Shaping a nanobody against a Microcella SRPBCC protein

This site on an SRPBCC domain-containing protein from Microcella poses a problem of mixed chemistry. Tryptophans, methionines and a phenylalanine offer greasy surface, glycines leave backbone exposed, and acidic side chains are scattered among them. A binder has to cover the nonpolar parts without stranding the polar ones.

The target sequence: MTVIDVQKDTTALTLTFVAEFDAPVDRVWQLWADPRKLERWWGPPEWPATFTRHELHEGGTVNYHMTGPDGTIAGGWWTVTAVDAPRMLAFDDGFADDDGQPHPDMPVTSAVVTLEPVVEGRTRQTLVSTFPSLEVLEQLVGMGMEEGMRQAMSQADAILAEG

The starting nanobody: QVQLVESGGGLVQPGGSLRLSCAASRSILSVAYVGWYRQAPGKERESVASHTFDGTTKYADSVKGRFTISRDNAKNTVYLQMNSLKPEDTAVYYCTTFARGLSGESWGQGTQVTVSS

This is the structural model for those sequences.
Amino acid sequence: MTVIDVQKDTTALTLTFVAEFDAPVDRVWQLWADPRKLERWWGPPEWPATFTRHELHEGGTVNYHMTGPDGTIAGGWWTVTAVDAPRMLAFDDGFADDDGQPHPDMPVTSAVVTLEPVVEGRTRQTLVSTFPSLEVLEQLVGMGMEEGMRQAMSQADAILAEG
Amino acid sequence: QVQLVESGGGLVQPGGSLRLSCAASRSILSVAYVGWYRQAPGKERESVASHTFDGTTKYADSVKGRFTISRDNAKNTVYLQMNSLKPEDTAVYYCTTFARGLSGESWGQGTQVTVSS
């Protein structure tokens, strides 16, 4: 069962999510490294994600889009800034246009994901998001980023339960 | 988390007008998706109008020309102007926002609109 802890630091401009999964590190890593798994938990059910590019190496590009119930597309991109498989992934995350290019006037966040074994068959995942300003942090938290992440981690836990 | 509170619903005659408001409890991202949805008894929730990430608006075919979505980010409020109302517009109307990625959806509790003679 996934346990989510959330820590907001308005001085460091970070939001930290801690989850624990009943799965070994290599399986939890595949939630990020396999785009067919990633798209099944990345975002709420009413805005399903599709990952169209997934270059999970330093300097790599990730592109995705989310499709709302009225057909509206929300584009996203990552630039992968570090990978130490299966323990760590870091990336910048931003809004993308229809061509998958960064939207120049929209905020960019940074994320660091770390995976560590707690005991055999259990993994702790720590995701630290860093925001460009307090205003952006407060706006995104205010728009339900904590609830969205909790739901995403529950969806990820269901994927791991499939074996 | 932002709280969305809809208001402005009520009973109105066919052909009448209502203006719905959706007040957000805190500032929301100015480029976020905002939308109005409705649910009639026994039916699935359906989209009515939205203001998308690139600033365009979308409308369901059944409301085009009669309804107008607008937003005032300085007041943290989204509006739905509903003109030429029909009995078929009777529903609970909800507002919603979504930013992108792992942000959550936020939904209001709804406001009832009833169009009848």

All structures and binding effects here are model predictions, and experiments might show otherwise. Numbering runs sequentially along each chain, with no antibody scheme. Substitutions are always in the binder, and the residues they touch belong to the target. Each step is compared with the reference, the best design so far, which is initially the starting nanobody.

1. The first step combines K58N, F98R and G104R. K58 hydrogen-bonds to target T72, F98 rests against P44, W47 and M66, and G104 pairs backbones with G144. For this variant, predicted affinity declines sharply. No reliable complex emerges, so contacts cannot explain the loss, though a charge in F98's nonpolar niche is a plausible cost.

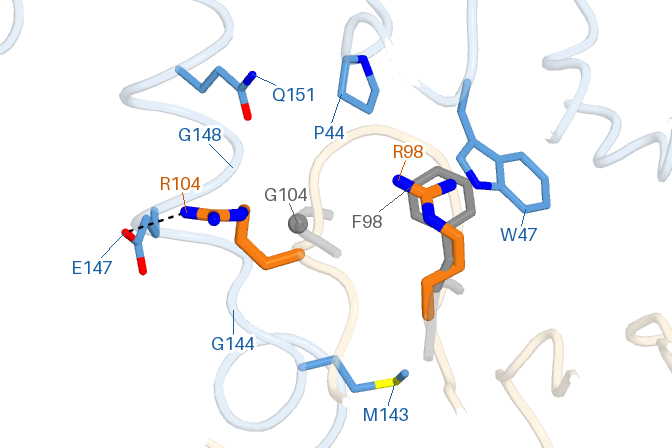
F98R and G104R near target P44, W47 and G144, with old side chains gray, new ones orange and target residues blue. These views use one predicted model apiece and draw its polar contacts as dashes; the description keeps to bonds found in a majority of the models.

2. Next come I28S, R100F and S103Q. I28 leans on target M143, R100 makes a salt bridge with D93, and S103 only grazes the surface. The set appears to impair predicted binding. F100 lies against A74, F95 and M106, and Q103 bonds to the W42 backbone, but S28 makes little contact. The gains may not repay the lost packing and ion pair.

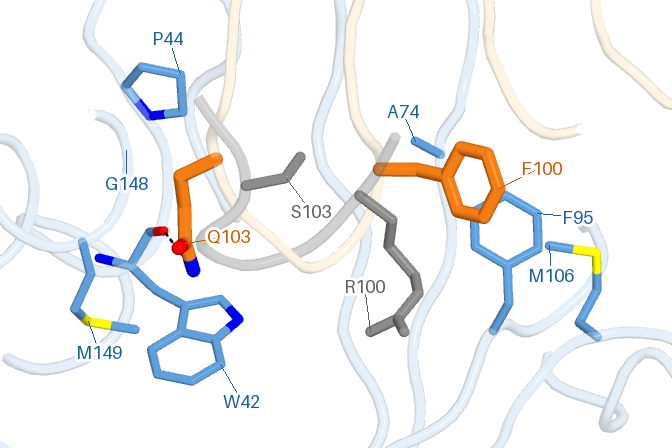
R100F and S103Q near target W42, A74, F95 and M106.

3. R26Y, S27H and R100Y replace residues that form salt bridges with target E138 (R26) and D93 (R100) and a hydrogen bond with Q139 (S27). With these, the binder is predicted to hold the target about as firmly, and the reference stands. The tyrosines keep contact with G142 and with G94 and F95, respectively. Neither salt bridge seems indispensable.

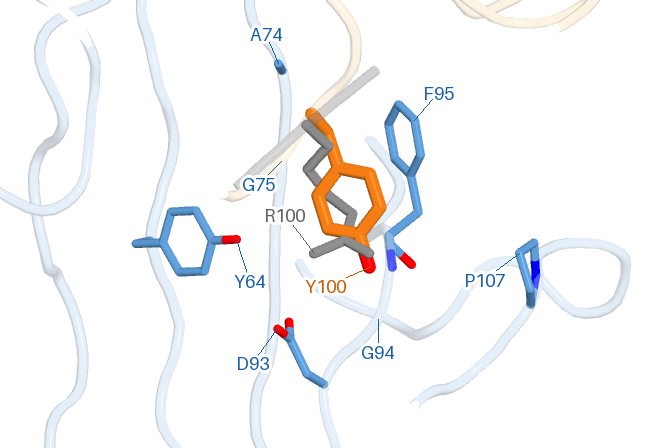
R100Y near target D93, G94 and F95.

4. F98G, G101P and G104E all fall in CDR3. F98 sits against target W47, G101 brushes W42 and M66, and G104 bonds to G144. Predicted affinity drops steeply, with no trustworthy model to inspect. Deleting the ring, or bringing a carboxylate near target E147, could each be costly.

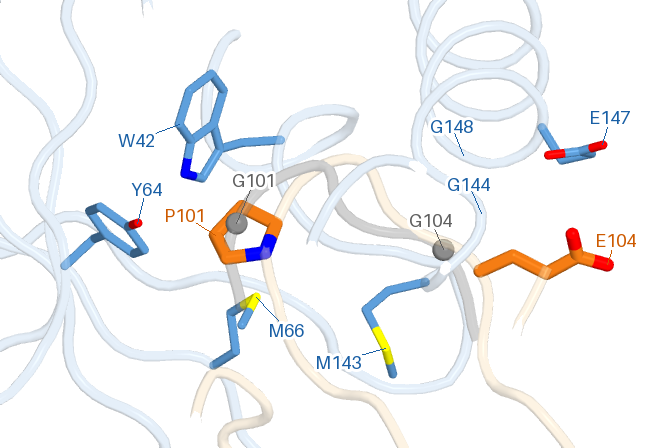
G101P and G104E near target W42, M66, G144 and E147.

5. L29Y, V31L, F53W and F98L exchange hydrophobic residues. L29 touches target F95 and P107, V31 touches M106, F53 spans W47, T72, A74 and F95, and F98 occupies its usual niche. The combination appears to impair modelled binding severely. Y29 and W53 leave F95, L31 meets M143, and L98 loses P44. The likely trouble is shape, since hydrophobic character is largely preserved.

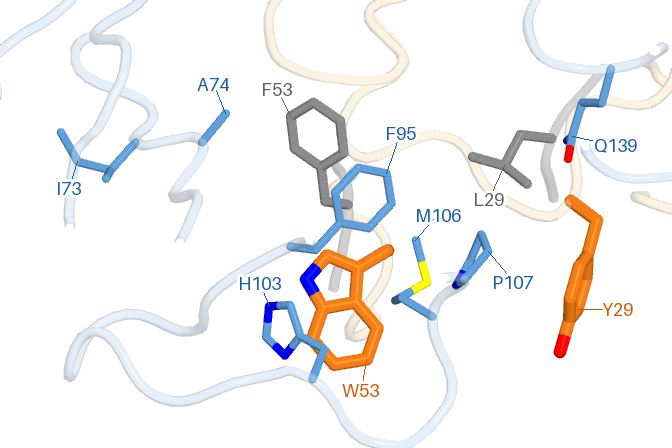
F53W and L29Y near target F95, H103 and Q139.

6. This step makes L29Y, A99M, L102Q and E105S. L29 lies on target F95 and P107, A99 on M143, L102 on W41, W42 and M149, and E105 near the like-charged E46. The binder is expected to hold just as firmly, so nothing is kept. Y29 disengages, M99 reaches L140, Q102 pairs backbones with M149, and S105 hydrogen-bonds to E46. Relieved repulsion may offset lost packing, and L29Y alone probably does not explain step 5.

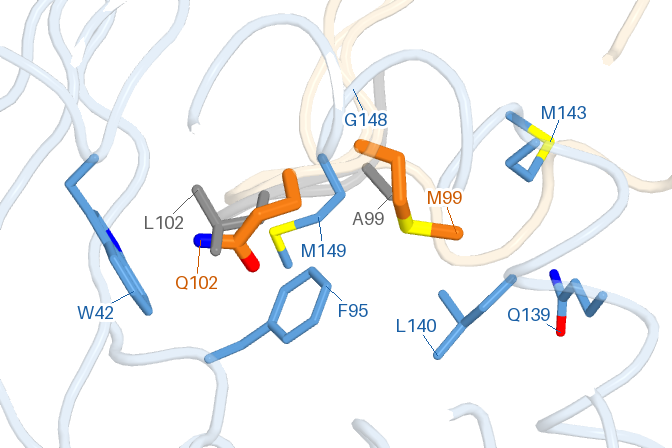
L102Q and A99M near target W42, L140 and M149.

7. Y33G, T52S and T97Y follow. Y33 covers target W47 and T72 and hydrogen-bonds to D70, T52 touches T72, and T97 skims M143. Computed affinity falls heavily, and the binder finds no dependable placement. Losing a side chain that supplies both ring and hydroxyl is one suspect, and crowding by Y97 is another.

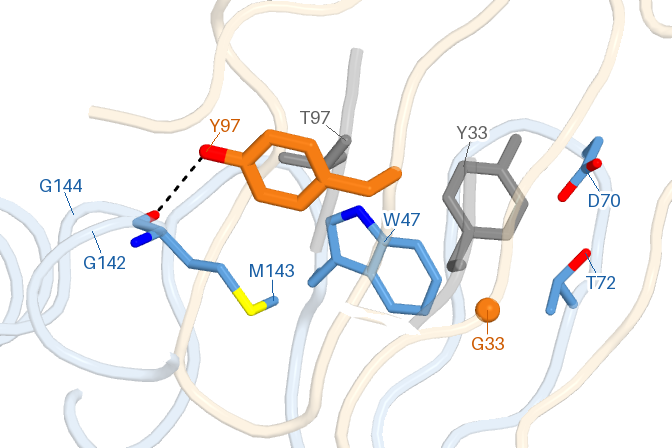
Y33G and T97Y near target W47, D70, T72 and M143.

8. L29I, Y33M, L102K and S106M alter contacts with target F95 (L29), W47 and D70 (Y33), and W41, W42 and M149 (L102), plus a glancing one with M143 (S106). They appear to weaken predicted binding greatly. Binder M106 settles against M143, but I29 leaves F95 and M33 loses D70. K102 carries a charge into nonpolar surroundings, probably at a higher price than the neutral glutamine of step 6.

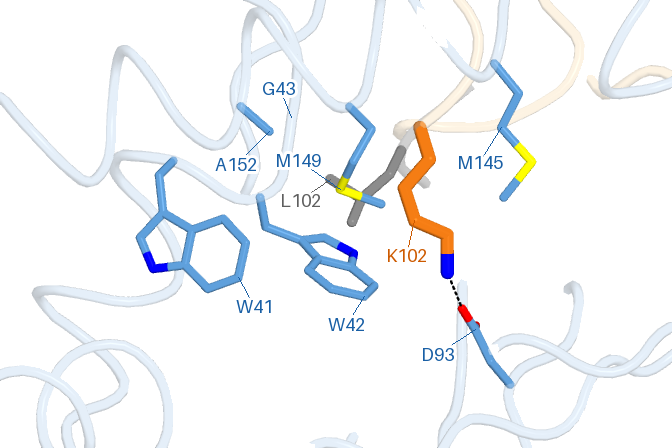
L102K near target W41, W42 and M149.

9. K58A, F98V and A99L change the residues that meet target T72, the W47 niche and M143, respectively. The binder is predicted to hold far less firmly. No credible complex is available to explain why, but every variant lacking F98 has so far fared badly.

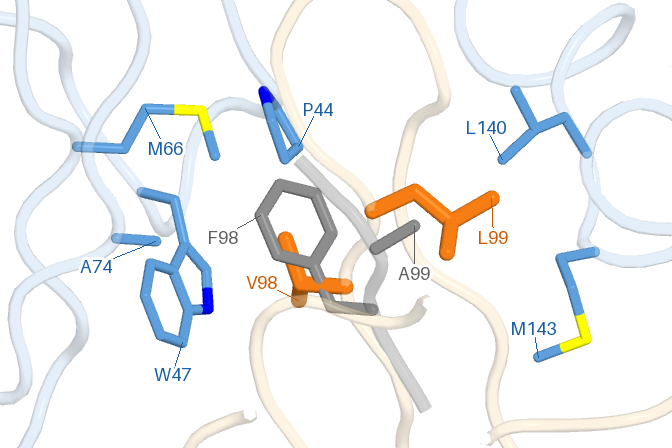
F98V and A99L near target W47, M66 and M143.

10. V31Y, Y33M, R100M and G104L replace partners of target M106, D70, D93 and G144, in that order. Predicted affinity declines. Y31 spreads over F95, M106 and P107 and bonds to Q139, M100 contacts Y64, M66 and F95, and L104 lies on E147 and G148. Yet M33 and M100 give up their polar links to the aspartates, which the added packing may not make good.

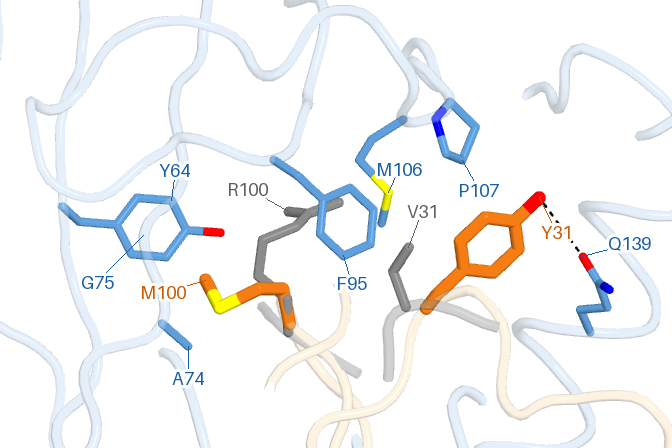
R100M and V31Y near target Y64, F95, M106 and Q139.

11. T52G, G101Q and G104F come together. T52 touches target T72, G101 lightly meets the W42 region, and G104 bonds to the G144 backbone. The trio appears to improve predicted binding and becomes the reference. G52 loses contact, Q101 reaches L140, and F104 lies across G144, E147 and G148. Filling space beside the two CDR3 glycines may outweigh the lost contacts, though no single substitution can be credited.

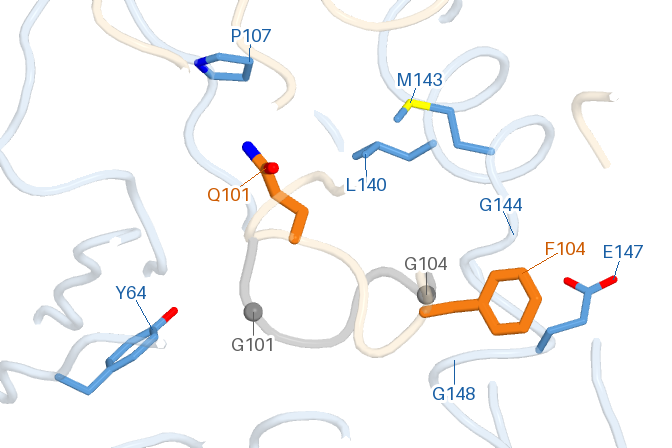
G104F and G101Q near target L140, G144, E147 and G148.

12. I28V, K58P and R100V are made on this background, where I28 touches target M143, K58 bonds to the D70 backbone, and R100 engages both Y64 and D93. The binder is expected to hold much less firmly. V28 retains M143 and V100 still touches F95, but the polar links are gone. Proline may also disturb the binder's strand at 58.

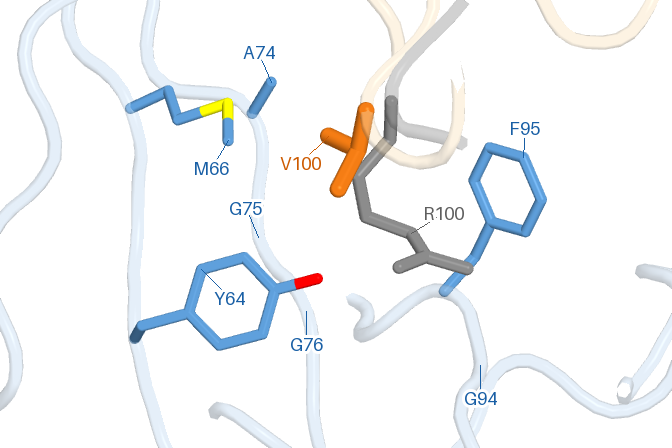
R100V near target Y64, A74 and F95.

13. R26E, F98M, R100I and S106H come next. R26 lies on target G142, F98 on P44, W47 and M66, R100 pairs with D93, and S106 grazes M143. Modelled affinity declines. M98 keeps the ring's partners, while E26 and H106 make only faint contact and I100 loses Y64 and D93. Aliphatic residues at 100 seem poor stand-ins for arginine, although none is tested alone.

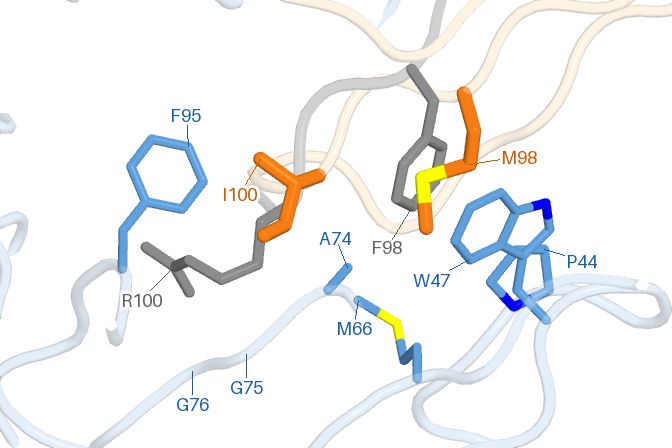
R100I and F98M near target W47, M66, A74 and F95.

14. This step makes V31L, Q101P, L102F and F104S. In the reference these positions touch target M106, L140, M145 and the G144 to G148 stretch, respectively. The set appears to strengthen predicted binding, and all four are carried forward. L31 nestles among F95, P107, Q139 and L140, P101 meets W42 and M66, and F102 fits among W42, G43, G148, M149 and A152. S104 hydrogen-bonds to the backbone of M143 and G144. Fuller nonpolar packing with satisfied backbone is the likely gain. L31 and P101 also occur in the unsuccessful steps 5 and 4, so context evidently matters.

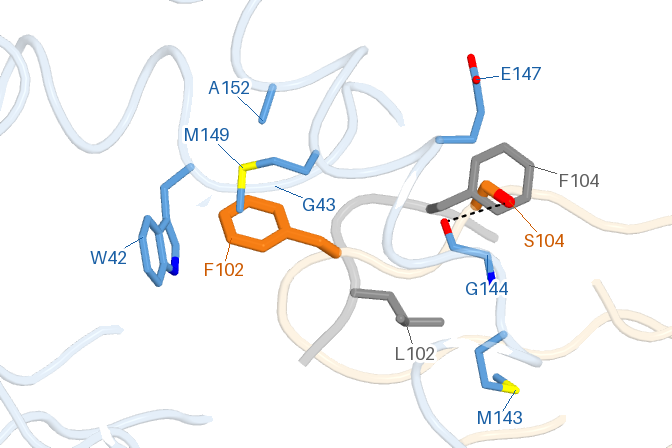
L102F and F104S near target W42, M143, G144 and M149.

15. V34M, G52T and T56R alter positions with no persistent target contact. With them, the binder is predicted to hold more firmly, and this becomes the reference. R56 forms a salt bridge with target D98 and bonds to the I73 backbone, while binder D54 gains a hydrogen bond to H103. M34 stays off the target and the restored T52 just brushes T72, so the arginine is the likeliest contributor, though it is not isolated.

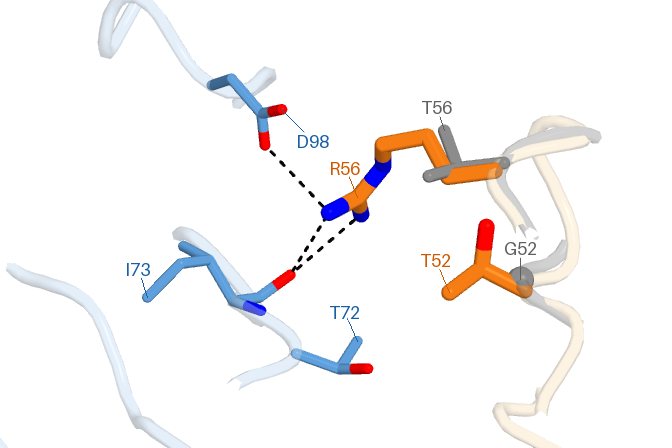
T56R and G52T near target T72, I73 and D98.

16. S30F, D54T and S104R replace residues that hydrogen-bond to target Q139, H103 and the G144 backbone, respectively. Predicted affinity declines, and the reference stands. F30 shifts to D105, T54 bonds to D98 instead, and R104 keeps only the M143 backbone bond. Binder L31 also slips off F95 and P107. Lost hydrogen bonds and looser CDR1 packing probably share the blame.

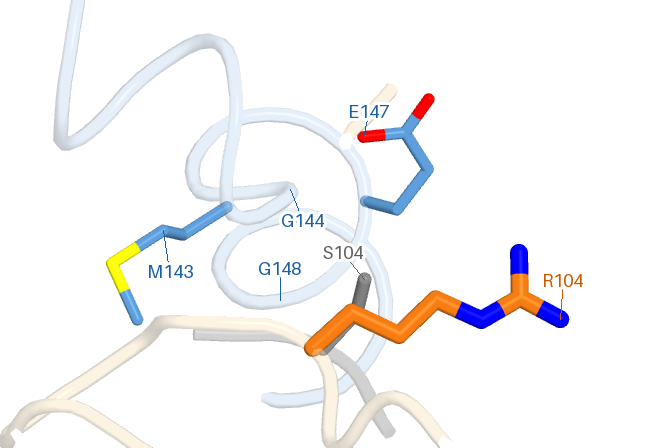
S104R near target M143, G144 and E147.

The best design is that of step 15, which is predicted to bind far better than the start, with a confidently modelled interface. Its net substitutions are V31L, V34M, T56R, G101P, L102F and G104S.

The final sequence: QVQLVESGGGLVQPGGSLRLSCAASRSILSLAYMGWYRQAPGKERESVASHTFDGRTKYADSVKGRFTISRDNAKNTVYLQMNSLKPEDTAVYYCTTFARPFSSESWGQGTQVTVSS

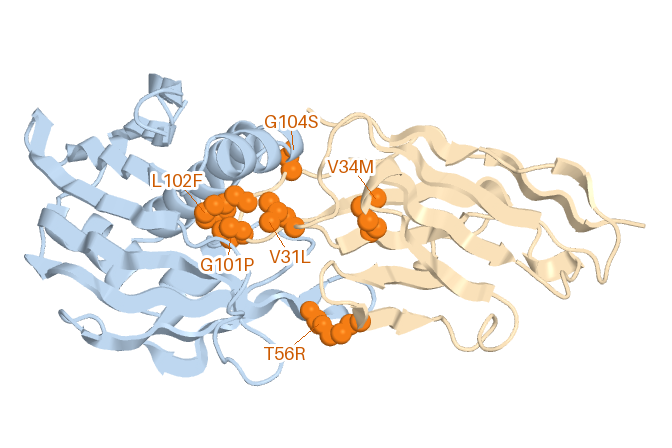
The final complex, with the target pale blue, the binder pale orange and side chains that differ from the start as orange spheres.

The predictions favor a nonpolar CDR3 core: phenylalanine at binder position 98 against target P44, W47 and M66, proline at 101 against W42, and another phenylalanine at 102 between W42 and M149. Serine at 104 suits the exposed backbone of M143 and G144, although phenylalanine is also accommodated. Leucine at 31 and phenylalanine at 53 cover target F95.

Around that core, the models prefer polar partners: binder Y33 for target D70, R56 for D98, S30 for Q139, D54 for H103, and R100 for D93 and Y64, with tyrosine apparently tolerable at 100. They argue against replacing binder Y33, K58 or F98, against aliphatic residues at 100, and against charges at 102 or 104. Because substitutions always come in groups, each preference is an inference from shared outcomes.